# Designing a minibinder against an Empedobacter HEAT repeat protein

The target was a HEAT repeat domain-containing protein from Empedobacter, and the sequence used may be just one domain of it. The site was a mostly helical surface mixing hydrophobic and charged side chains, and the binder was a 64-residue miniprotein.

Target sequence: MTDWQQLKLLDAITILPNLDEVYVIISNWLKSPNQSVKILTMKLIRKFQLLQMHDLVADNLHDSDEKVVEETIKTLVRIEDDSTSKLLIEQYETCNEKFQIQILKALEKISNPENNTFLETQAKENPSFSVKKASVRALNNCCSKTNLQKLAHQSNSPELKQIINQIIQEN

Starting binder: SPSLRALIRAALNVDKSREELEKLAREEGFSEEEVEIFLDIVEEQRKKGKSDEDTAFAVLAEMF

A model of the two together, with the target as the first chain:
């Protein structure tokens, strides 16, 4: 059945996320060579909260199309699983700064304290102001003000101290 | 933004003329801004030589 025929089928059926036919359609569309089909599918997964699709969505983190990668990260955050933080941190190590910042914003939304060591390392050691700031925002969402103040006190970077103090004052 | 059902109905008709598409989009409840966005996507895809299927999925991907 072509993607076009599957779209017509969805129009004819009131969509019920638990139907096996819908699962088969969504699984096929996540593998489509057409980026628009993948992007639409990511949006459907978010809207209908298709949590069982997490691993199939995650396979798209390696897509060559940047819009597909962007939508994949958004979708993994929205339907997150215990493995989501690990997958995003692994992707972070091989991607450009644009996607590194998107992943840090995703980790902020996930707000998992297990990411704190990674985030502290990025805040202390990454040469990019934008990466440092995104890392501190993610830490602020999941750790205490006292822990951020300790990080600022321990740092030799006036830049990092200023970022931490500004973010603490904003809250 | 338009409902998913309204967007699917519009997308299934992207082979129609600009005037027919404008009328259909308004009948489906698109705002004037949404009608303009819809028509612009269809025109851009036609200029690129995209099939009606590719055009339909581009509409859905961008507007949903």
């Amino acid at each position: 059945m072509t993607d076009w025929q599957q779209l017509k089928l969805l129009d004819a059926i009131t969509i019920l996320p638990n139907l096996d036919e819908v699962y088969v359609i969504i699984s096929n569309w996540l593998k489509s060579p057409n980026q628009s089909v993948k992007i639409l599918t990511m949006k459907l997964i978010r809207k209908f909260q298709l949590l069982q699709m997490h691993d199939l969505v995650a396979d798209n983190l390696h897509d060559s199309d940047e819009k597909v990668v962007e939508e994949t990260i958004k979708t993994l955050v929205r339907i997150e699983d215990d493995s989501t933080s690990k997958l995003l941190i692994e992707q972070y190590e091989t991607c450009n700064e644009k996607f590194q910042i998107q992943i840090l914003k995703a980790l902020e939304k996930i707000s998992n304290p297990e990411n704190n060591t990674f985030l502290e390392t990025q805040a202390k050691e990454n040469p990019s102001f934008s990466v440092k700031k995104a890392s501190v925002r993610a830490l602020n969402n999941c750790c205490s003000k006292t822990n951020l103040q300790k990080l600022a006190h321990q740092s030799n970077s006036p830049e990092l101290k200023q970022i931490i103090n500004q973010i603490i004052q904003e809250n | 933004s338009p409902s998913l059902r309204a967007l699917i109905r519009a997308a299934l008709n992207v082979d129609k003329s600009r005037e027919e598409l404008e009328k259909l989009a308004r009948e489906e409840g698109f705002s004037e801004e949404e009608v303009e966005i819809f028509l612009d996507i269809v025109e851009e895809q036609r200029k690129k030589g995209k099939s009606d299927e590719d055009t339909a999925f581009a509409v859905l991907a961008e507007m949903f």

Nobody measured binding, so all structures and effects described here are computational predictions. Each trial mutated the baseline, meaning the best design up to that point, and was compared with it.

## Helix 1 and helix 4 of the binder

Trial 1 changed arginine 9 to glutamate, aspartate 52 to glutamate and glutamate 53 to phenylalanine. Arg9 had grazed the target's Asp11, and Asp52 its Trp4. Glu53, near the target's Asp3, had packed against Trp4 and hydrogen bonded to its backbone. The predicted effect was much weaker binding. No reliable pose emerged, leaving the three mutations' contributions unknown.

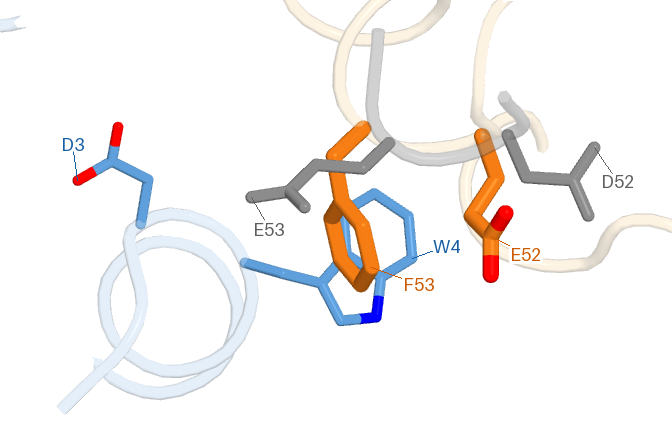
Glutamate 53 to phenylalanine and aspartate 52 to glutamate, overlaid on the baseline pose near the target's Asp3 and Trp4, with old side chains gray, new ones orange and target residues blue. Dashes in these pictures mark polar contacts in a single prediction; a bond that most other predictions lack is treated as absent in the text.

Trial 2 changed arginine 5 to glutamate, at a helix 1 position that had only brushed the target's Asp11 and Thr14. The predicted effect on binding was negative. Glu5 gained a hydrogen bond to Thr14, but in this setting a negative charge near Asp11 may have cost more than the bond returned.

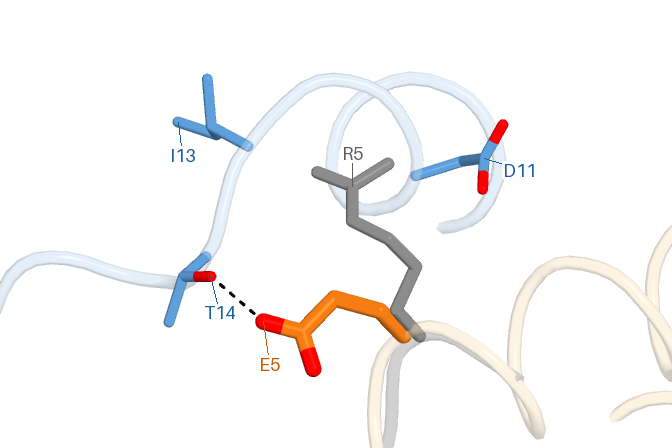
Arginine 5 to glutamate, beside the target's Asp11, Ile13 and Thr14.

Trial 3 changed phenylalanine 57 to isoleucine. From helix 4, the ring had packed against the target's Asp3, Leu7, Trp29, Val37 and Leu40. Predicted affinity fell sharply relative to the baseline. Ile57 picked up Ser36 but missed Trp29 and Leu40. The binder's Leu4 also lost the target's Leu44 and Phe48, and its Ile8 lost Leu7. A smaller, branched side chain probably filled this hydrophobic patch poorly and unsettled the neighbouring helix.

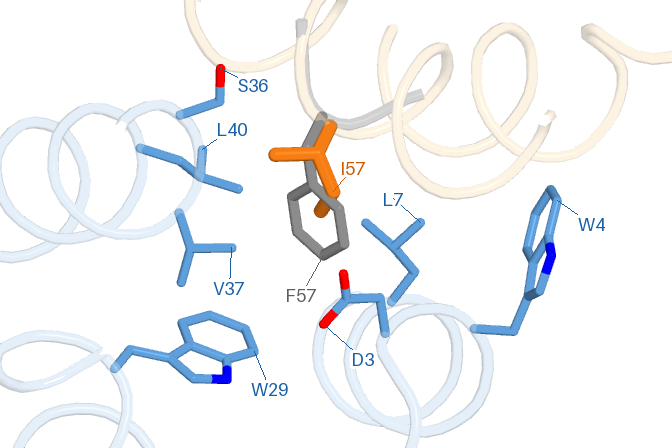
Phenylalanine 57 to isoleucine, among the target's Leu7, Trp29, Val37 and Leu40.

Trial 4 combined leucine 12 to lysine, glutamate 53 to phenylalanine and phenylalanine 57 to isoleucine. Leu12 had rested on the target's Trp4, Leu7, Lys8 and Asp11, Glu53 on Trp4, and Phe57 on the hydrophobic patch. The model predicted impaired binding. Lys12 formed a salt bridge with Asp11, but Phe53 made no lasting contact and Ile57 reached only Ser36 and Val37. The binder's Ile8 and Leu60 both lost the target's Leu7. The new charge pair apparently could not replace so much packing.

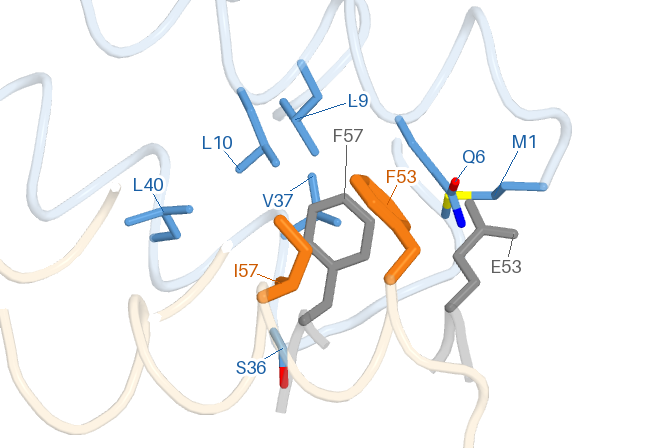
Phenylalanine 57 to isoleucine and glutamate 53 to phenylalanine, with target residues including Ser36, Val37 and Leu40.

Trial 5 changed glutamate 53 to tyrosine, aspartate 54 to histidine and leucine 60 to tyrosine. Glu53 had engaged the target's Trp4, Asp54 had hydrogen bonded to Asn34, and Leu60 had packed on Leu7 and Leu40. Binding was expected to become far weaker. The model could not place the binder with confidence. Three new rings may have crowded the face of helix 4, though none could be singled out.

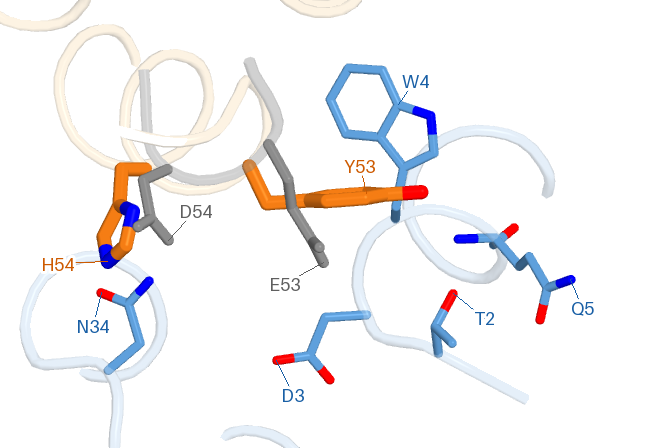
Glutamate 53 to tyrosine and aspartate 54 to histidine, overlaid on the baseline pose near the target's Asp3, Trp4 and Asn34.

Trial 6 changed leucine 4 to isoleucine, where the leucine had touched the target's Leu44 and Phe48. The computed effect on binding was unfavorable. Ile4 kept Leu44 but lost Phe48. The two side chains are isomers, so shape probably mattered: isoleucine branches closer to the backbone and puts less bulk at its tip.

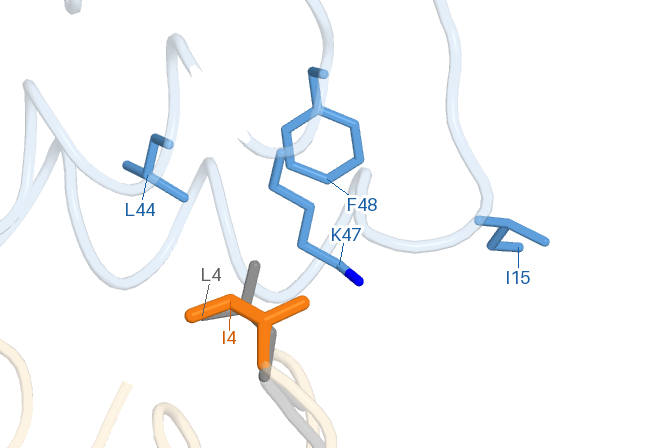
Leucine 4 to isoleucine, next to the target's Leu44 and Phe48.

Trial 7 changed glutamate 53 to leucine alone. The glutamate had contacted both the side chain and backbone of the target's Trp4, despite the like charge of nearby Asp3. Modelled affinity decreased greatly, and no dependable pose was found. Leucine removed the like charge but could not hydrogen bond through its side chain, which suggested that this spot needed more than a greasy contact.

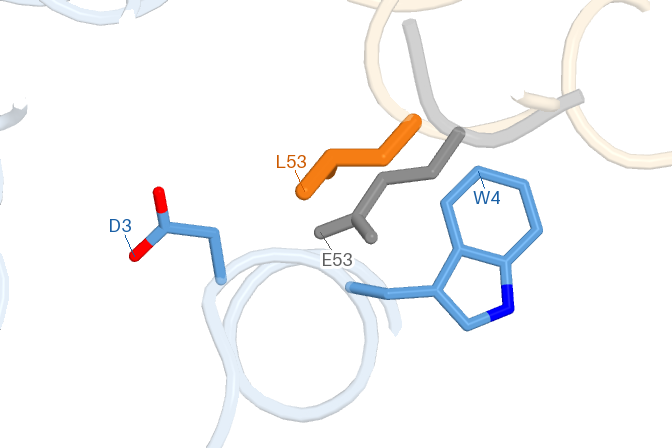
Glutamate 53 to leucine, overlaid on the baseline pose beside the target's Asp3 and Trp4.

Trial 8 changed leucine 12 to lysine, phenylalanine 57 to alanine and alanine 58 to valine. Leu12 and Phe57 had flanked the target's Leu7, while Ala58 had just reached Ser36. The prediction was severely impaired binding, with no trustworthy pose. Losing the ring was a plausible contributor, given trial 3, but the other mutations may have shared the blame.

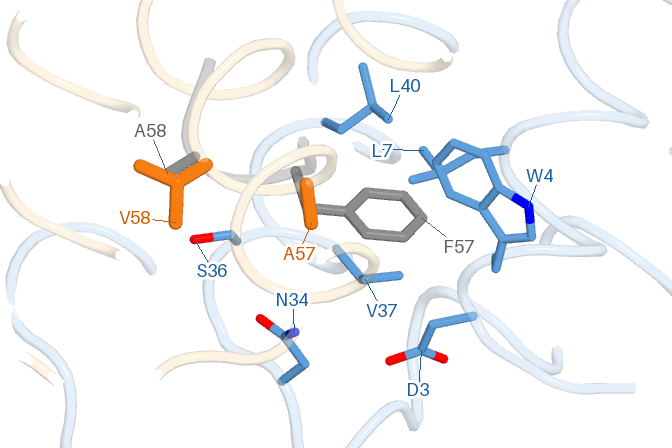
Phenylalanine 57 to alanine and alanine 58 to valine, with the target's Leu7, Ser36, Val37 and Leu40.

## The surface around the target's Asp11

Trial 9 changed isoleucine 8 to arginine. In helix 1, the isoleucine had packed on the target's Leu7 and Asp11. The predicted result was stronger binding, and this design became the baseline. Arg8 formed a salt bridge with Asp11, hydrogen bonded to the backbone of Leu7 and Lys8, and packed along Lys8, Leu10 and Asp11, although the binder's Leu12 lost Asp11. Arginine probably suited the spot because its long stem can pack while its positive tip donates several hydrogen bonds.

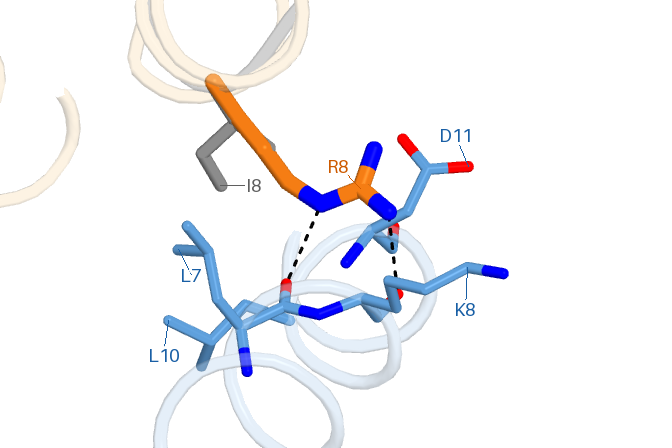
Isoleucine 8 to arginine, against the target's Leu7, Lys8, Leu10 and Asp11.

Trial 10 changed arginine 8 to glutamate, replacing the side chain that had bonded to the target's Asp11 and nearby backbone. The modelled effect on binding was negative. Glu8 kept none of those interactions and set a like charge beside Asp11, while the binder's Leu4 lost the target's Phe48. This supported the idea that position 8 benefited from a positive hydrogen bond donor.

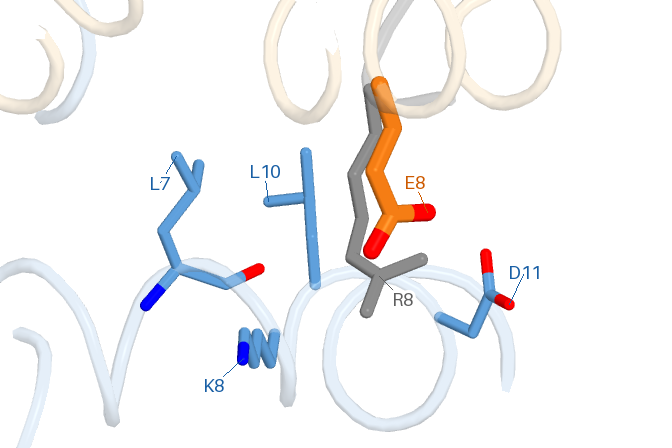
Arginine 8 to glutamate, facing the target's Leu7, Lys8, Leu10 and Asp11.

## The binder's C-terminus and helix 4

Trial 11 changed phenylalanine 64 to leucine. This terminal residue had lain against the target's Leu40, Lys43, Leu44 and Lys47, with a backbone hydrogen bond to Lys43. Predicted affinity increased, and Leu64 was carried forward alongside Arg8. The leucine kept the hydrogen bond and the packing on Lys43 and Leu44, but gave up Leu40 and Lys47. The contacts did not explain the gain.

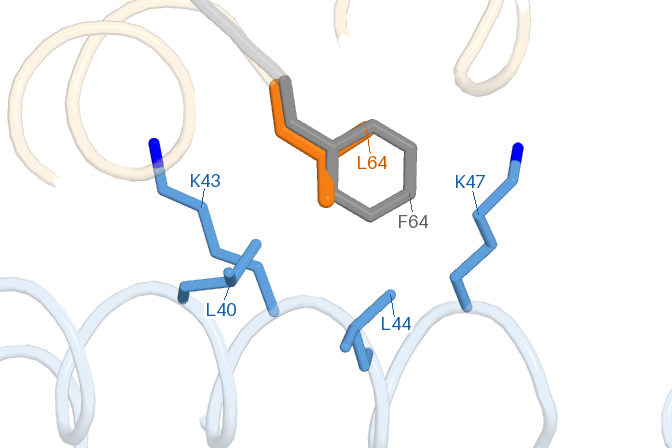
Phenylalanine 64 to leucine, beside the target's Leu40, Lys43, Leu44 and Lys47.

Trial 12 changed aspartate 54 to tyrosine, alanine 56 to tyrosine and leucine 64 to glutamine. The old residues had contacted the target's Asn34, Trp4, and Lys43 with Leu44, respectively. The model predicted greatly impaired binding and settled on no convincing pose. Added bulk on helix 4 or a polar side chain against Leu44 could each have contributed.

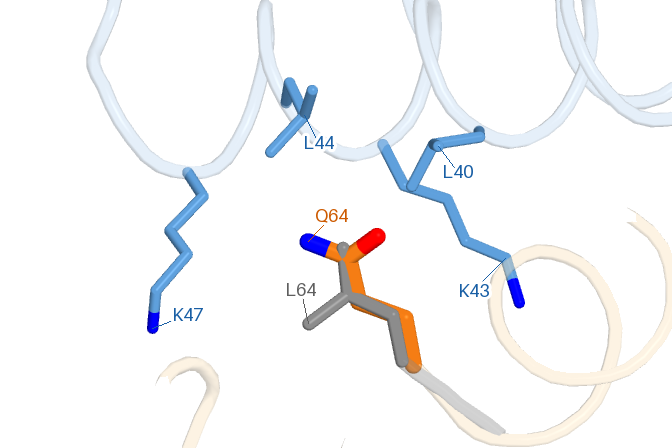
Leucine 64 to glutamine, overlaid on the baseline pose near the target's Leu40, Lys43, Leu44 and Lys47.

Trial 13 changed leucine 12 to arginine, glutamate 53 to aspartate and glutamate 62 to arginine. Leu12 had packed on the target's Trp4, Leu7 and Lys8, Glu53 had held Trp4, and Glu62 had skimmed Lys43. The computed effect was much weaker binding, and the pose was uncertain. Aspartate may have been too short, or the arginines may have been repelled by the target's lysines.

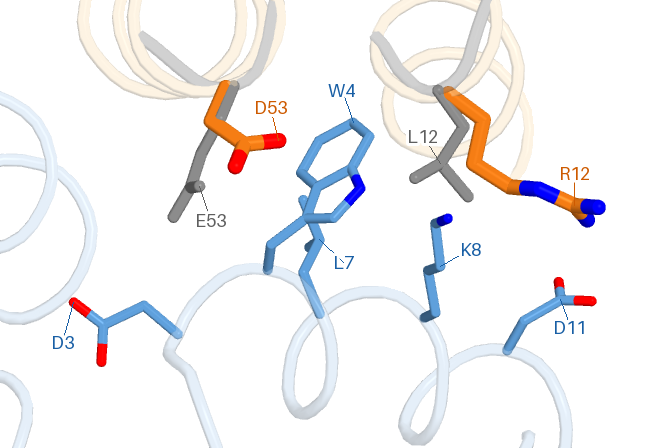
Glutamate 53 to aspartate and leucine 12 to arginine, overlaid on the baseline pose around the target's Trp4, Leu7 and Lys8.

## Contacts near the target's Trp4 and Thr14

Trial 14 changed arginine 5 to glutamate, glutamate 32 to aspartate and alanine 56 to glycine. In this baseline neither Arg5 nor Glu32 had a stable target contact, while Ala56 had packed on the target's Trp4. The predicted effect on binding was positive, and all three mutations entered the baseline.

Glu5 packed on the target's Asp11 and Thr14 despite the like charge. Asp32 in helix 3 made no lasting contact, Gly56 only grazed Trp4, and Glu53 lost its hydrogen bond to the Trp4 backbone. Arg8, absent in trial 2, may have offset the charge of Glu5, but the gain could not be assigned to any one mutation.

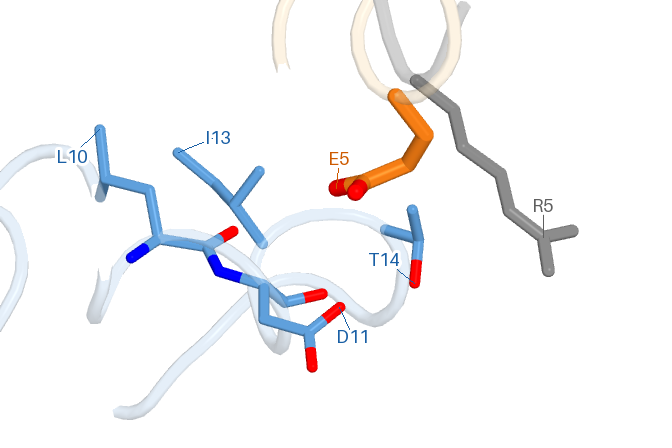
Arginine 5 to glutamate, near the target's Leu10, Asp11, Ile13 and Thr14.

Trial 15 changed glutamate 5 to lysine, arginine 8 to leucine and glutamate 53 to serine. Glu5 had touched the target's Asp11 and Thr14, Arg8 the stretch from Leu7 to Asp11, and Glu53 Trp4. Computed affinity dropped steeply from the baseline. Lys5 found no steady partner, Leu8 touched only Leu10, and Ser53 still packed on Trp4. Losing the hydrogen bonds from Arg8 was a likely part of the cost.

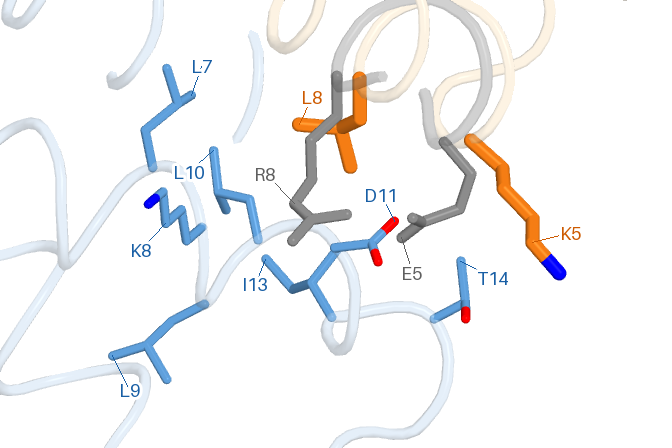
Arginine 8 to leucine and glutamate 5 to lysine, along the target's Leu7, Leu10, Asp11 and Thr14.

Trial 16 changed glutamate 5 to arginine, arginine 8 to isoleucine and glutamate 53 to threonine, at the positions contacting the target's Thr14, Asp11 and Trp4. The model returned a prediction of strongly impaired binding. Ile8 packed on Leu10 and Asp11 without hydrogen bonds, Arg5 barely reached Asp11 and Thr14, and Thr53 only brushed Trp4. Thinner contacts on both helices probably added up.

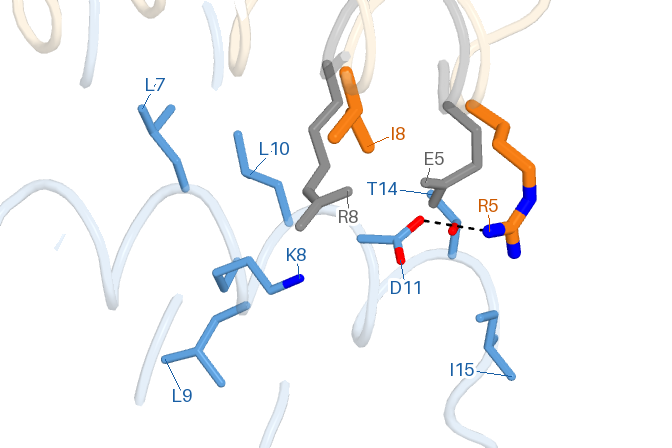
Arginine 8 to isoleucine and glutamate 5 to arginine, with the target's Leu7, Leu10, Asp11 and Thr14.

## The interface as a whole

The best design came from trial 14, carrying Glu5, Arg8, Asp32, Gly56 and Leu64. It was predicted to bind far better than the start, with a confidently modelled interface.

Final binder: SPSLEALRRAALNVDKSREELEKLAREEGFSDEEVEIFLDIVEEQRKKGKSDEDTGFAVLAEML

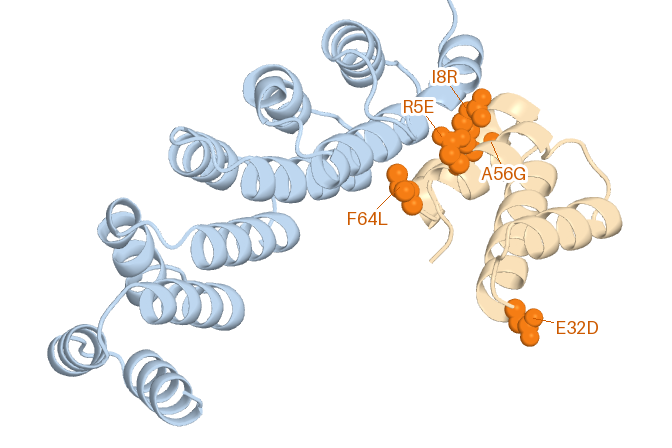
The final complex, with the target pale blue, the binder pale orange and side chains that differ from the start as orange spheres.

The predictions favored a hydrophobic center, with the large ring of the binder's Phe57 on the target's Leu7, Val37 and Leu40. Leucine was preferred to isoleucine at binder position 4, facing Leu44 and Phe48, and to phenylalanine at position 64, facing Lys43 and Leu44. The binder's Leu12, Leu60 and Ala61 completed the packing, though none was tested alone.

At the polar edges, the predictions favored arginine at binder position 8, reaching the target's Asp11 and nearby backbone, and glutamate at 53 against Trp4. Every variant replacing Glu53 fared worse, although its hydrogen bond appeared dispensable. The binder's Asp54 kept its bond to the target's Asn34, while Glu5 was favored only in combination. The predictions argued against shrinking Phe57, making position 8 acidic or purely hydrophobic, and adding several bulky rings to helix 4.